Designing a minibinder against a bacterial DUF503 protein

An arginine stands out on the target, a bacterial DUF503 domain-containing protein. Its long, charged side chain rises from a patch of beta sheet made up largely of small or hydrophobic residues. A helical minibinder of 66 residues meets this patch mainly through its second and third helices.

Target sequence: MFTGICRLDLMLHGSGSLKDKRRILKSIIEKLKNRYNVSVAEVGSNDKWQTASIGVSTVSNSRLQTDRVLDAVIRFVETDVRVEITYCHRETI

Starting binder sequence: NEKKEIEKEFEEEAKKRGVDQDILRALGPKLIEKIEDLEELREQFKKLLEILERWQEEERERKKRQ

Predicted complex (target, then binder):
């Protein structure tokens, strides 16, 4: 089995408070879990309203499939106007 | 079950290394769901923990520079 792992570092353009940040991240995380075969969580301890990071994991018997899932996750997040991906770190285990 | 015992083992290891157990618990479910071979599951949890440890070290270094 192959595990695709990524961390997406985000700028939160639609956030004016810590409460707004949590709402935006919960929305994105929930949509990703419902749409793709992934585990997703906020990662890091960033207490700034304007930045966050999310971690994503996916497992398949095909490395190509894990890459395709992570590509799709990235594209989905890119379409959300509330956030901007500032950095993406990817690994396969 | 045996997979849950492995998960608990790595949650304890995360605690010893100062890695956020909640993040490991949140990112581990697909490994538990998809990997049936227990030795492979242990190896992948070990690698996942190493990645999370690196992410936390990177975050800590950024905070020192701010």

All structures here, and all verdicts on whether binding rises, falls or holds, come from computation rather than measurement. Each step makes one or two mutations in the template, meaning the best binder so far, and is compared with it.

1. The mutation A26P replaces an alanine in helix 2 that only grazes the target's Ser39, Val40 and Ala41. Predicted affinity decreases sharply. Both the proline and the binder's Leu27 now rest against target Ala41, so the contacts do not explain the loss. A likely cause is the backbone: proline has no amide hydrogen to donate and can distort a helix.

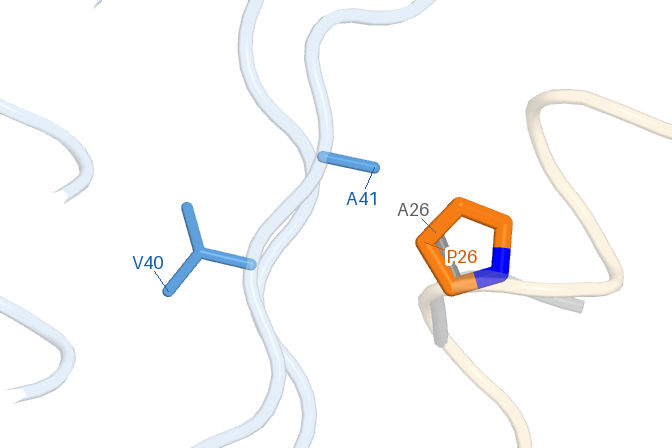
A26P, with the old side chain in gray, the new one in orange, and target residues Val40 and Ala41 in blue. Here and below, any dashes link polar atoms that lie close in one sampled model; the text counts only contacts that most of the models share.

2. L31E puts a charge in place of a helix 2 leucine that lies against the target's Val59. The variant scores below the template. The glutamate finds no lasting partner, and the binder's Lys30 loses hold of target Asn37 and Val38, although a few contacts form elsewhere. A carboxylate, which prefers water, is probably a poor cover for the nonpolar valine.

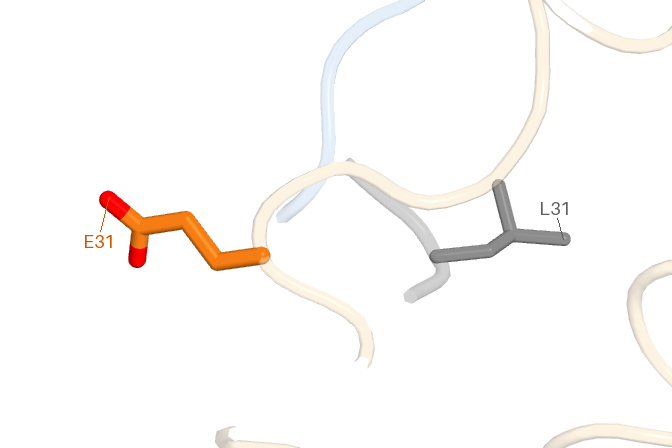
L31E, with the old binder laid onto the new pose and no target residue near enough to draw.

3. This step combines A26I, at the alanine near target Ala41, with R54K, at a helix 3 arginine that forms a salt bridge with target Glu91. Predicted affinity decreases. The isoleucine settles against Ala41, but the lysine hardly reaches Glu91, and the binder's Lys30 loses its backbone hydrogen bond to target Ser39. The missing salt bridge or the bulk of a branched side chain could be responsible, and the pair does not separate them.

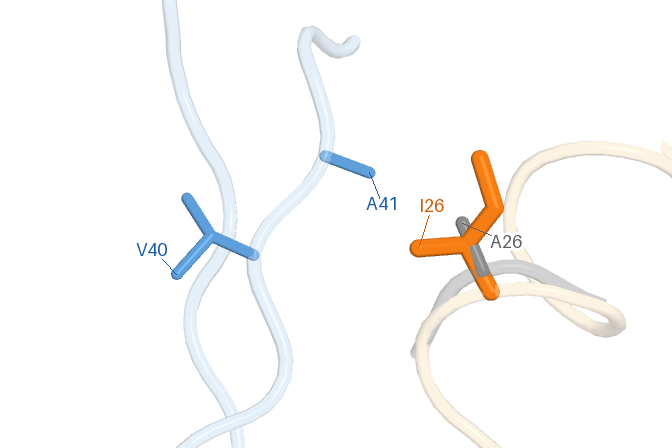
A26I beside target residues Val40 and Ala41.

4. W55Y changes a helix 3 tryptophan that spreads over the target's Ile5, Cys6, Arg7, Val43 and Gly55. The result scores far below the template. Tyrosine keeps Ile5 and Arg7 and adds a hydrogen bond to target His89, but gives up the other three. Glycine, having no side chain, leaves a low spot on a sheet, and the broad indole probably covers this one better than a single ring can.

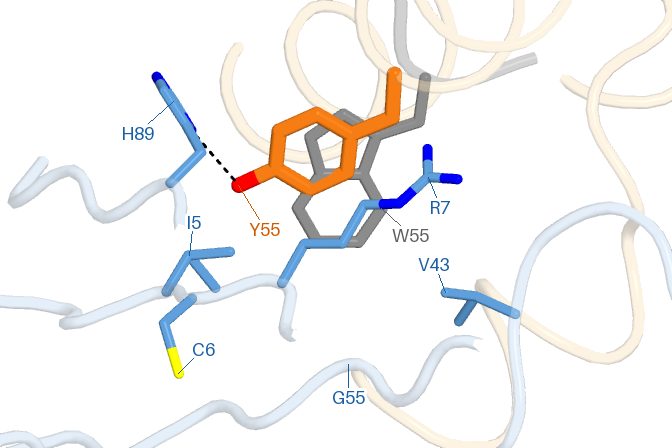
W55Y among target residues Ile5, Cys6, Arg7, Val43, Gly55 and His89.

5. In helix 2, L27E replaces a leucine that sits on target Val40, Gly55 and Val56 while its backbone hydrogen-bonds to target Ser57. There is a large decrease in predicted affinity. The glutamate bonds to the target's Ser39 and Ser57, but the leucine's packing is gone, and binder Lys30 lets go of target Asn37 and Val38. The hydrogen bonds apparently cannot repay the cost of drawing a charge out of water into this site.

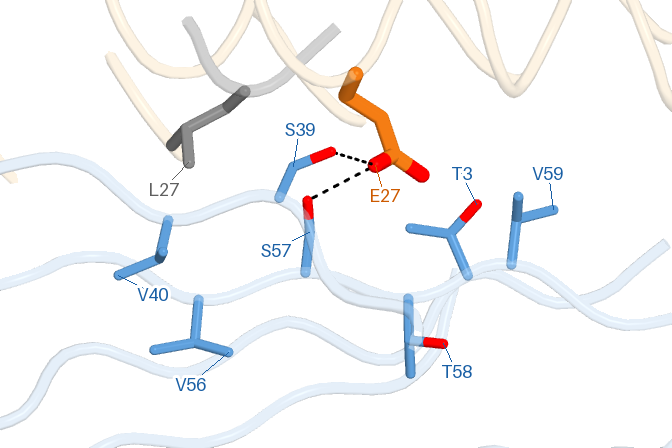
L27E with nearby target residues including Ser39, Val40, Val56 and Ser57.

6. E40W and I51Y both add aromatic rings to helix 3. The original glutamate touches target Met1 and bonds to its backbone, and the isoleucine lies against target Ile5, Glu91 and Ile93. Together the mutations score far below the template. Tryptophan keeps both Met1 contacts, while tyrosine trades Ile93 for packing and a hydrogen bond with target His89. The binder's Gln44 and Glu59 each lose a bond to the target backbone, suggesting that the added bulk shifts the helix, though neither mutation can be singled out here.

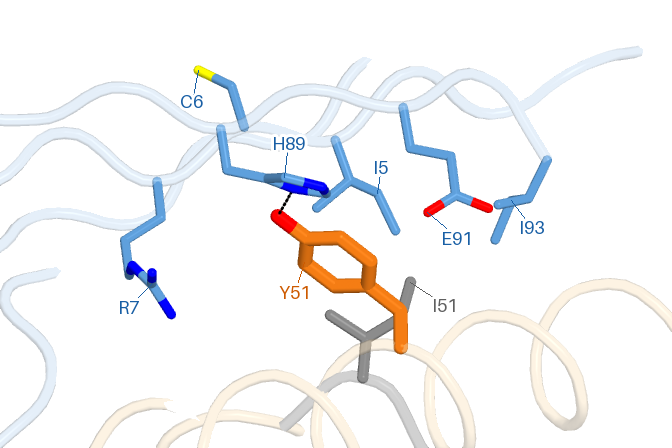
I51Y with surrounding target residues including Ile5, His89, Glu91 and Ile93.

7. K30Y alters a helix 2 lysine that runs along target Asn37, Val38 and Ser39, bonding to Asn37 and, through its backbone, to Ser39. It comes with E58I, at a helix 3 glutamate paired with target Arg7. Predicted affinity decreases steeply. The tyrosine touches target Asn37, Val38 and Val59 but makes neither hydrogen bond. The isoleucine only brushes Arg7, which pairs with binder Glu59 instead. Lost polar contacts at either position may contribute.

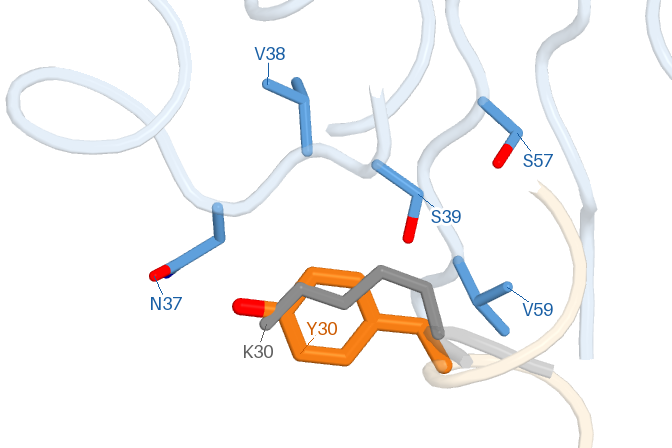
K30Y near target residues Asn37, Val38, Ser39, Ser57 and Val59.

8. Q44H exchanges a helix 3 glutamine that hydrogen-bonds to target Thr3 and to the backbone of target Met1. Predicted affinity increases, and this variant replaces the starting design as the template. Histidine preserves both bonds and also presses against the target's Phe2 and Ile93. The gain plausibly comes from a ring that supplies a flat packing surface while still doing the amide's polar work.

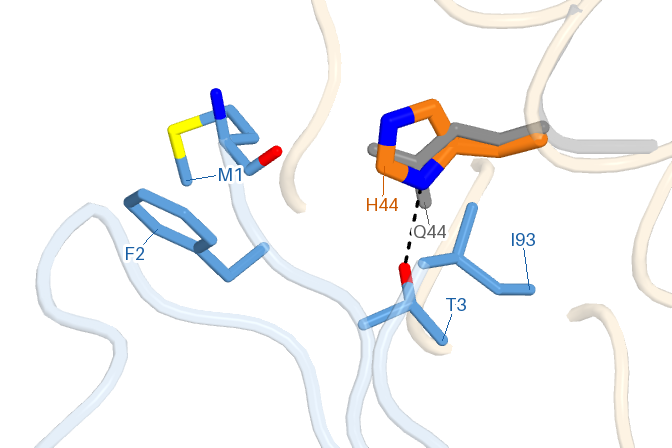
Q44H with target residues Met1, Phe2, Thr3 and Ile93.

9. P29A replaces a helix 2 proline in faint contact with target Ser39. Alongside it, E59D shortens a helix 3 glutamate that lies on the target's loop at Gly44 and Ser45, bonding to the Ser45 backbone. The pair scores above the template, and both mutations are carried forward. The alanine makes as little contact as the proline did. The aspartate leaves the loop and takes over the salt bridge to target Arg7 from binder Glu58. A more regular helix 2 or a better placed charge could explain the gain, but neither mutation is tested alone.

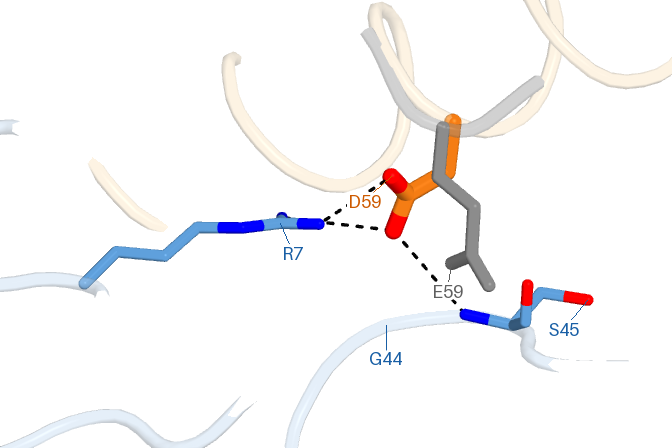
E59D with target residues Arg7, Gly44 and Ser45.

10. E57R and K63R place two arginines in helix 3, where the glutamate has no stable target contact and the lysine just reaches target Ser45. Predicted affinity is essentially unchanged, so the template stays. Binder Arg57 remains free of the target, while Arg63 rests on Ser45 and bonds to its side chain and backbone. Such bonds at the rim may be worth little because water makes them equally well.

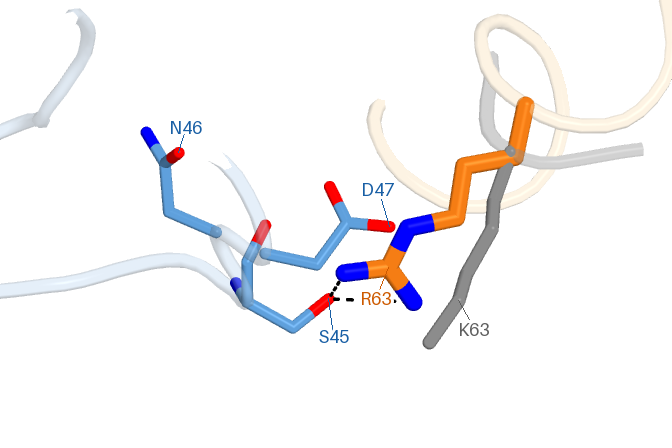
K63R beside target residues Ser45, Asn46 and Asp47.

11. L27R and K30R act on helix 2. In the template, the leucine covers target Val40, Ala41, Gly55 and Val56, and the lysine follows target Asn37 to Ser39. This variant scores far below the template. Binder Arg27 bonds to target Ser57 and the backbones of Cys6 and Val56, but retains only Gly55 of its packing partners. Binder Arg30 keeps most of the lysine's contacts, though not the backbone bond to Ser39, and binder Trp55 loses target Val43 and Gly55. Given step 5, charge at position 27 is the likelier cause, although it is not isolated here.

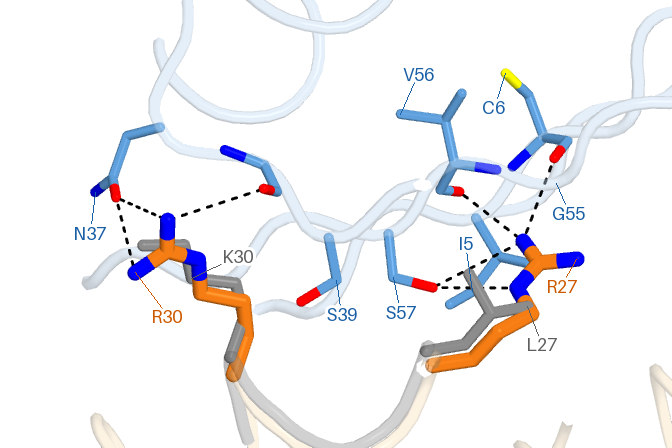
L27R and K30R with target residues including Cys6, Asn37, Ser39, Gly55, Val56 and Ser57.

12. K63R now appears alone, at the helix 3 lysine that skims target Ser45. The design scores level with the template and is not kept. This time the arginine holds no persistent contact, which suggests that its bonds in step 10 are easily made and broken.

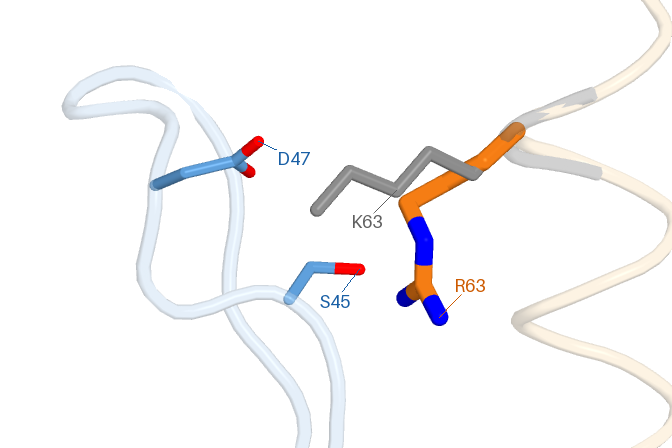
K63R with target residues Ser45 and Asp47.

13. E40D shortens the helix 3 glutamate that holds target Met1, and K47E reverses the charge of a lysine in the same helix that leans on target Ile93. Predicted affinity holds steady, and the template is retained. The aspartate nearly loses Met1, the new glutamate still leans on Ile93, and binder Lys63 gains a salt bridge with target Asp47. Unless the effects cancel, the Met1 bond from position 40 seems dispensable, and position 47 seems to pack through its carbon chain regardless of charge.

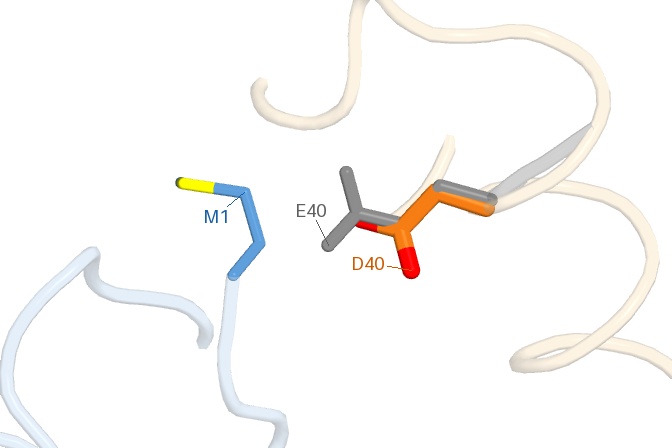
E40D next to target residue Met1.

14. I51Y is made by itself, at the helix 3 isoleucine lying against target Ile5, Glu91 and Ile93. Predicted affinity decreases. Tyrosine touches the same three residues, so the contacts alone give no explanation. Since both designs with this tyrosine lose ground, a compact aliphatic side chain probably fits the space better than a long, rigid ring with a polar tip.

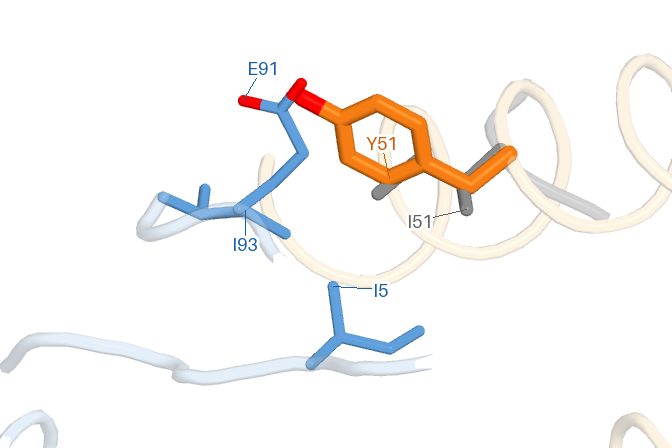
I51Y against target residues Ile5, Glu91 and Ile93.

15. K30S trims the helix 2 lysine that stretches over target Asn37, Val38 and Ser39. The variant scores about even with the template, which stays in place. Serine gives up Asn37 and Val38, keeps the backbone bond to Ser39, and adds a side-chain bond to that residue. The long lysine appears to matter less than its spread of contacts would suggest.

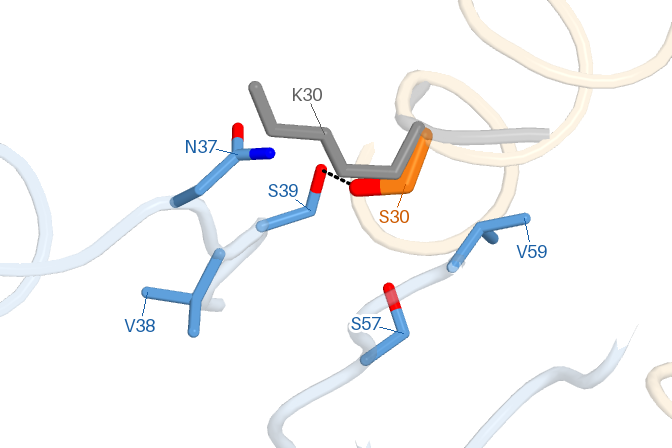
K30S with target residues Asn37, Val38, Ser39, Ser57 and Val59.

16. A26Q lengthens the helix 2 alanine that lightly touches target Ser39 and Ala41. No appreciable change in predicted affinity follows, and the alanine remains. Glutamine lies against Ala41 and bonds through its backbone to Ser39. The position seems to have room for a flexible, helix-friendly residue, which supports the idea that proline's penalty in step 1 comes from its backbone.

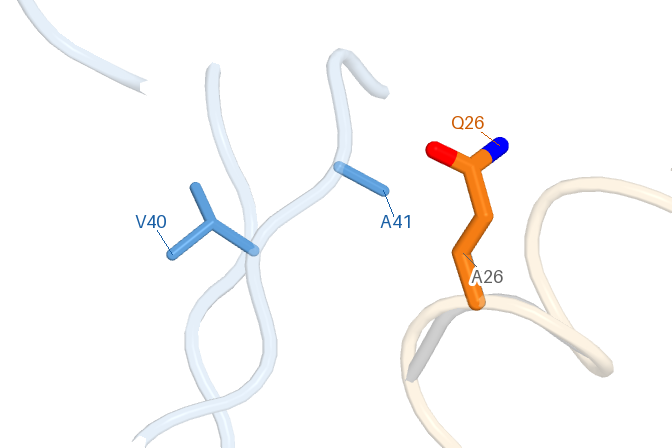
A26Q beside target residues Val40 and Ala41.

17. K30A removes most of the lysine side chain along target Asn37 to Ser39, while R60E reverses a helix 3 charge that has no regular target partner. The pair scores on a par with the template and is not adopted. Alanine keeps the backbone bond to Ser39 and touches target Ser57, and the glutamate stays out of contact. A backbone bond needs no particular side-chain group, which may be why alanine suffices.

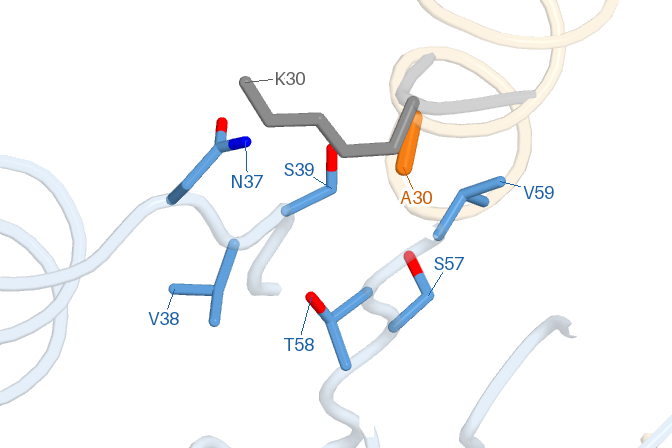
K30A with target residues including Asn37, Val38, Ser39 and Ser57.

18. K30S, at the same lysine beside target Asn37 to Ser39, is joined by K34G, at a helix 2 lysine resting on target Val59. Predicted affinity stays about the same, and the template is unchanged. The serine forms hydrogen bonds with target Ser39 and Ser57. The glycine scarcely meets the target, and binder Ile35 also loses Val59. Either these edge contacts contribute little or the serine's bonds offset their loss.

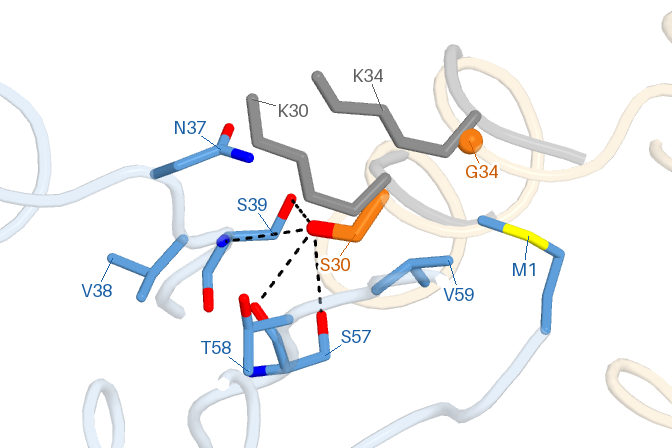
K30S and K34G with target residues including Met1, Ser39, Ser57 and Val59.

The best design overall is the template from step 9, which carries P29A, Q44H and E59D. Its predicted affinity is far above that of the start, and its interface is modelled with confidence.

Final binder sequence: NEKKEIEKEFEEEAKKRGVDQDILRALGAKLIEKIEDLEELREHFKKLLEILERWQEEDRERKKRQ

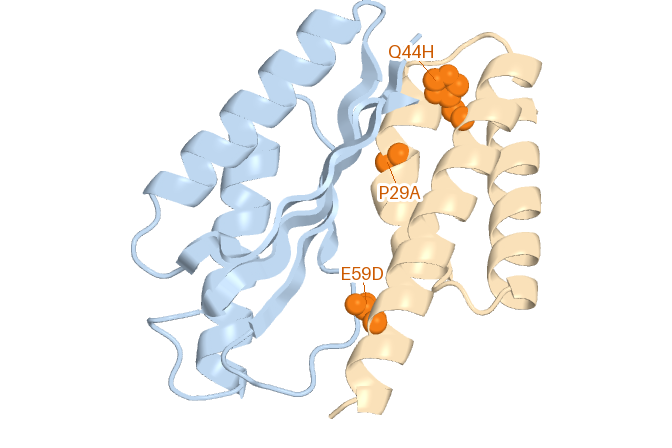
The final complex, with the target in pale blue, the binder in pale orange, and the side chains changed by P29A, Q44H and E59D as orange spheres.

Against this target, the predictions favor a hydrophobic core of binder residues laid across the sheet. Leu27 covers the target around Val40 and Val56, Trp55 spans target Ile5 to Val43 and Gly55, Leu31 covers target Val59, and Ile51 fits against target Ile5 and Ile93. Beside this core, they favor histidine at binder position 44, where it both bonds and packs at the target's N-terminus. They also favor binder Ala29 together with Asp59, which gives target Arg7 an acidic partner. Binder Arg54, paired with target Glu91, is reasonable to keep, though it is never changed alone.

The predictions leave more freedom elsewhere on the binder: position 30 accepts serine or alanine with its backbone bond intact, position 26 accepts glutamine, and the substitutions tried at 34, 47, 57, 60 and 63 make little net difference. They disfavor proline at 26, charge at 27 or 31, and tyrosine at 51 or 55. In these models, new hydrogen bonds do not make up for lost hydrophobic packing at the center of the site.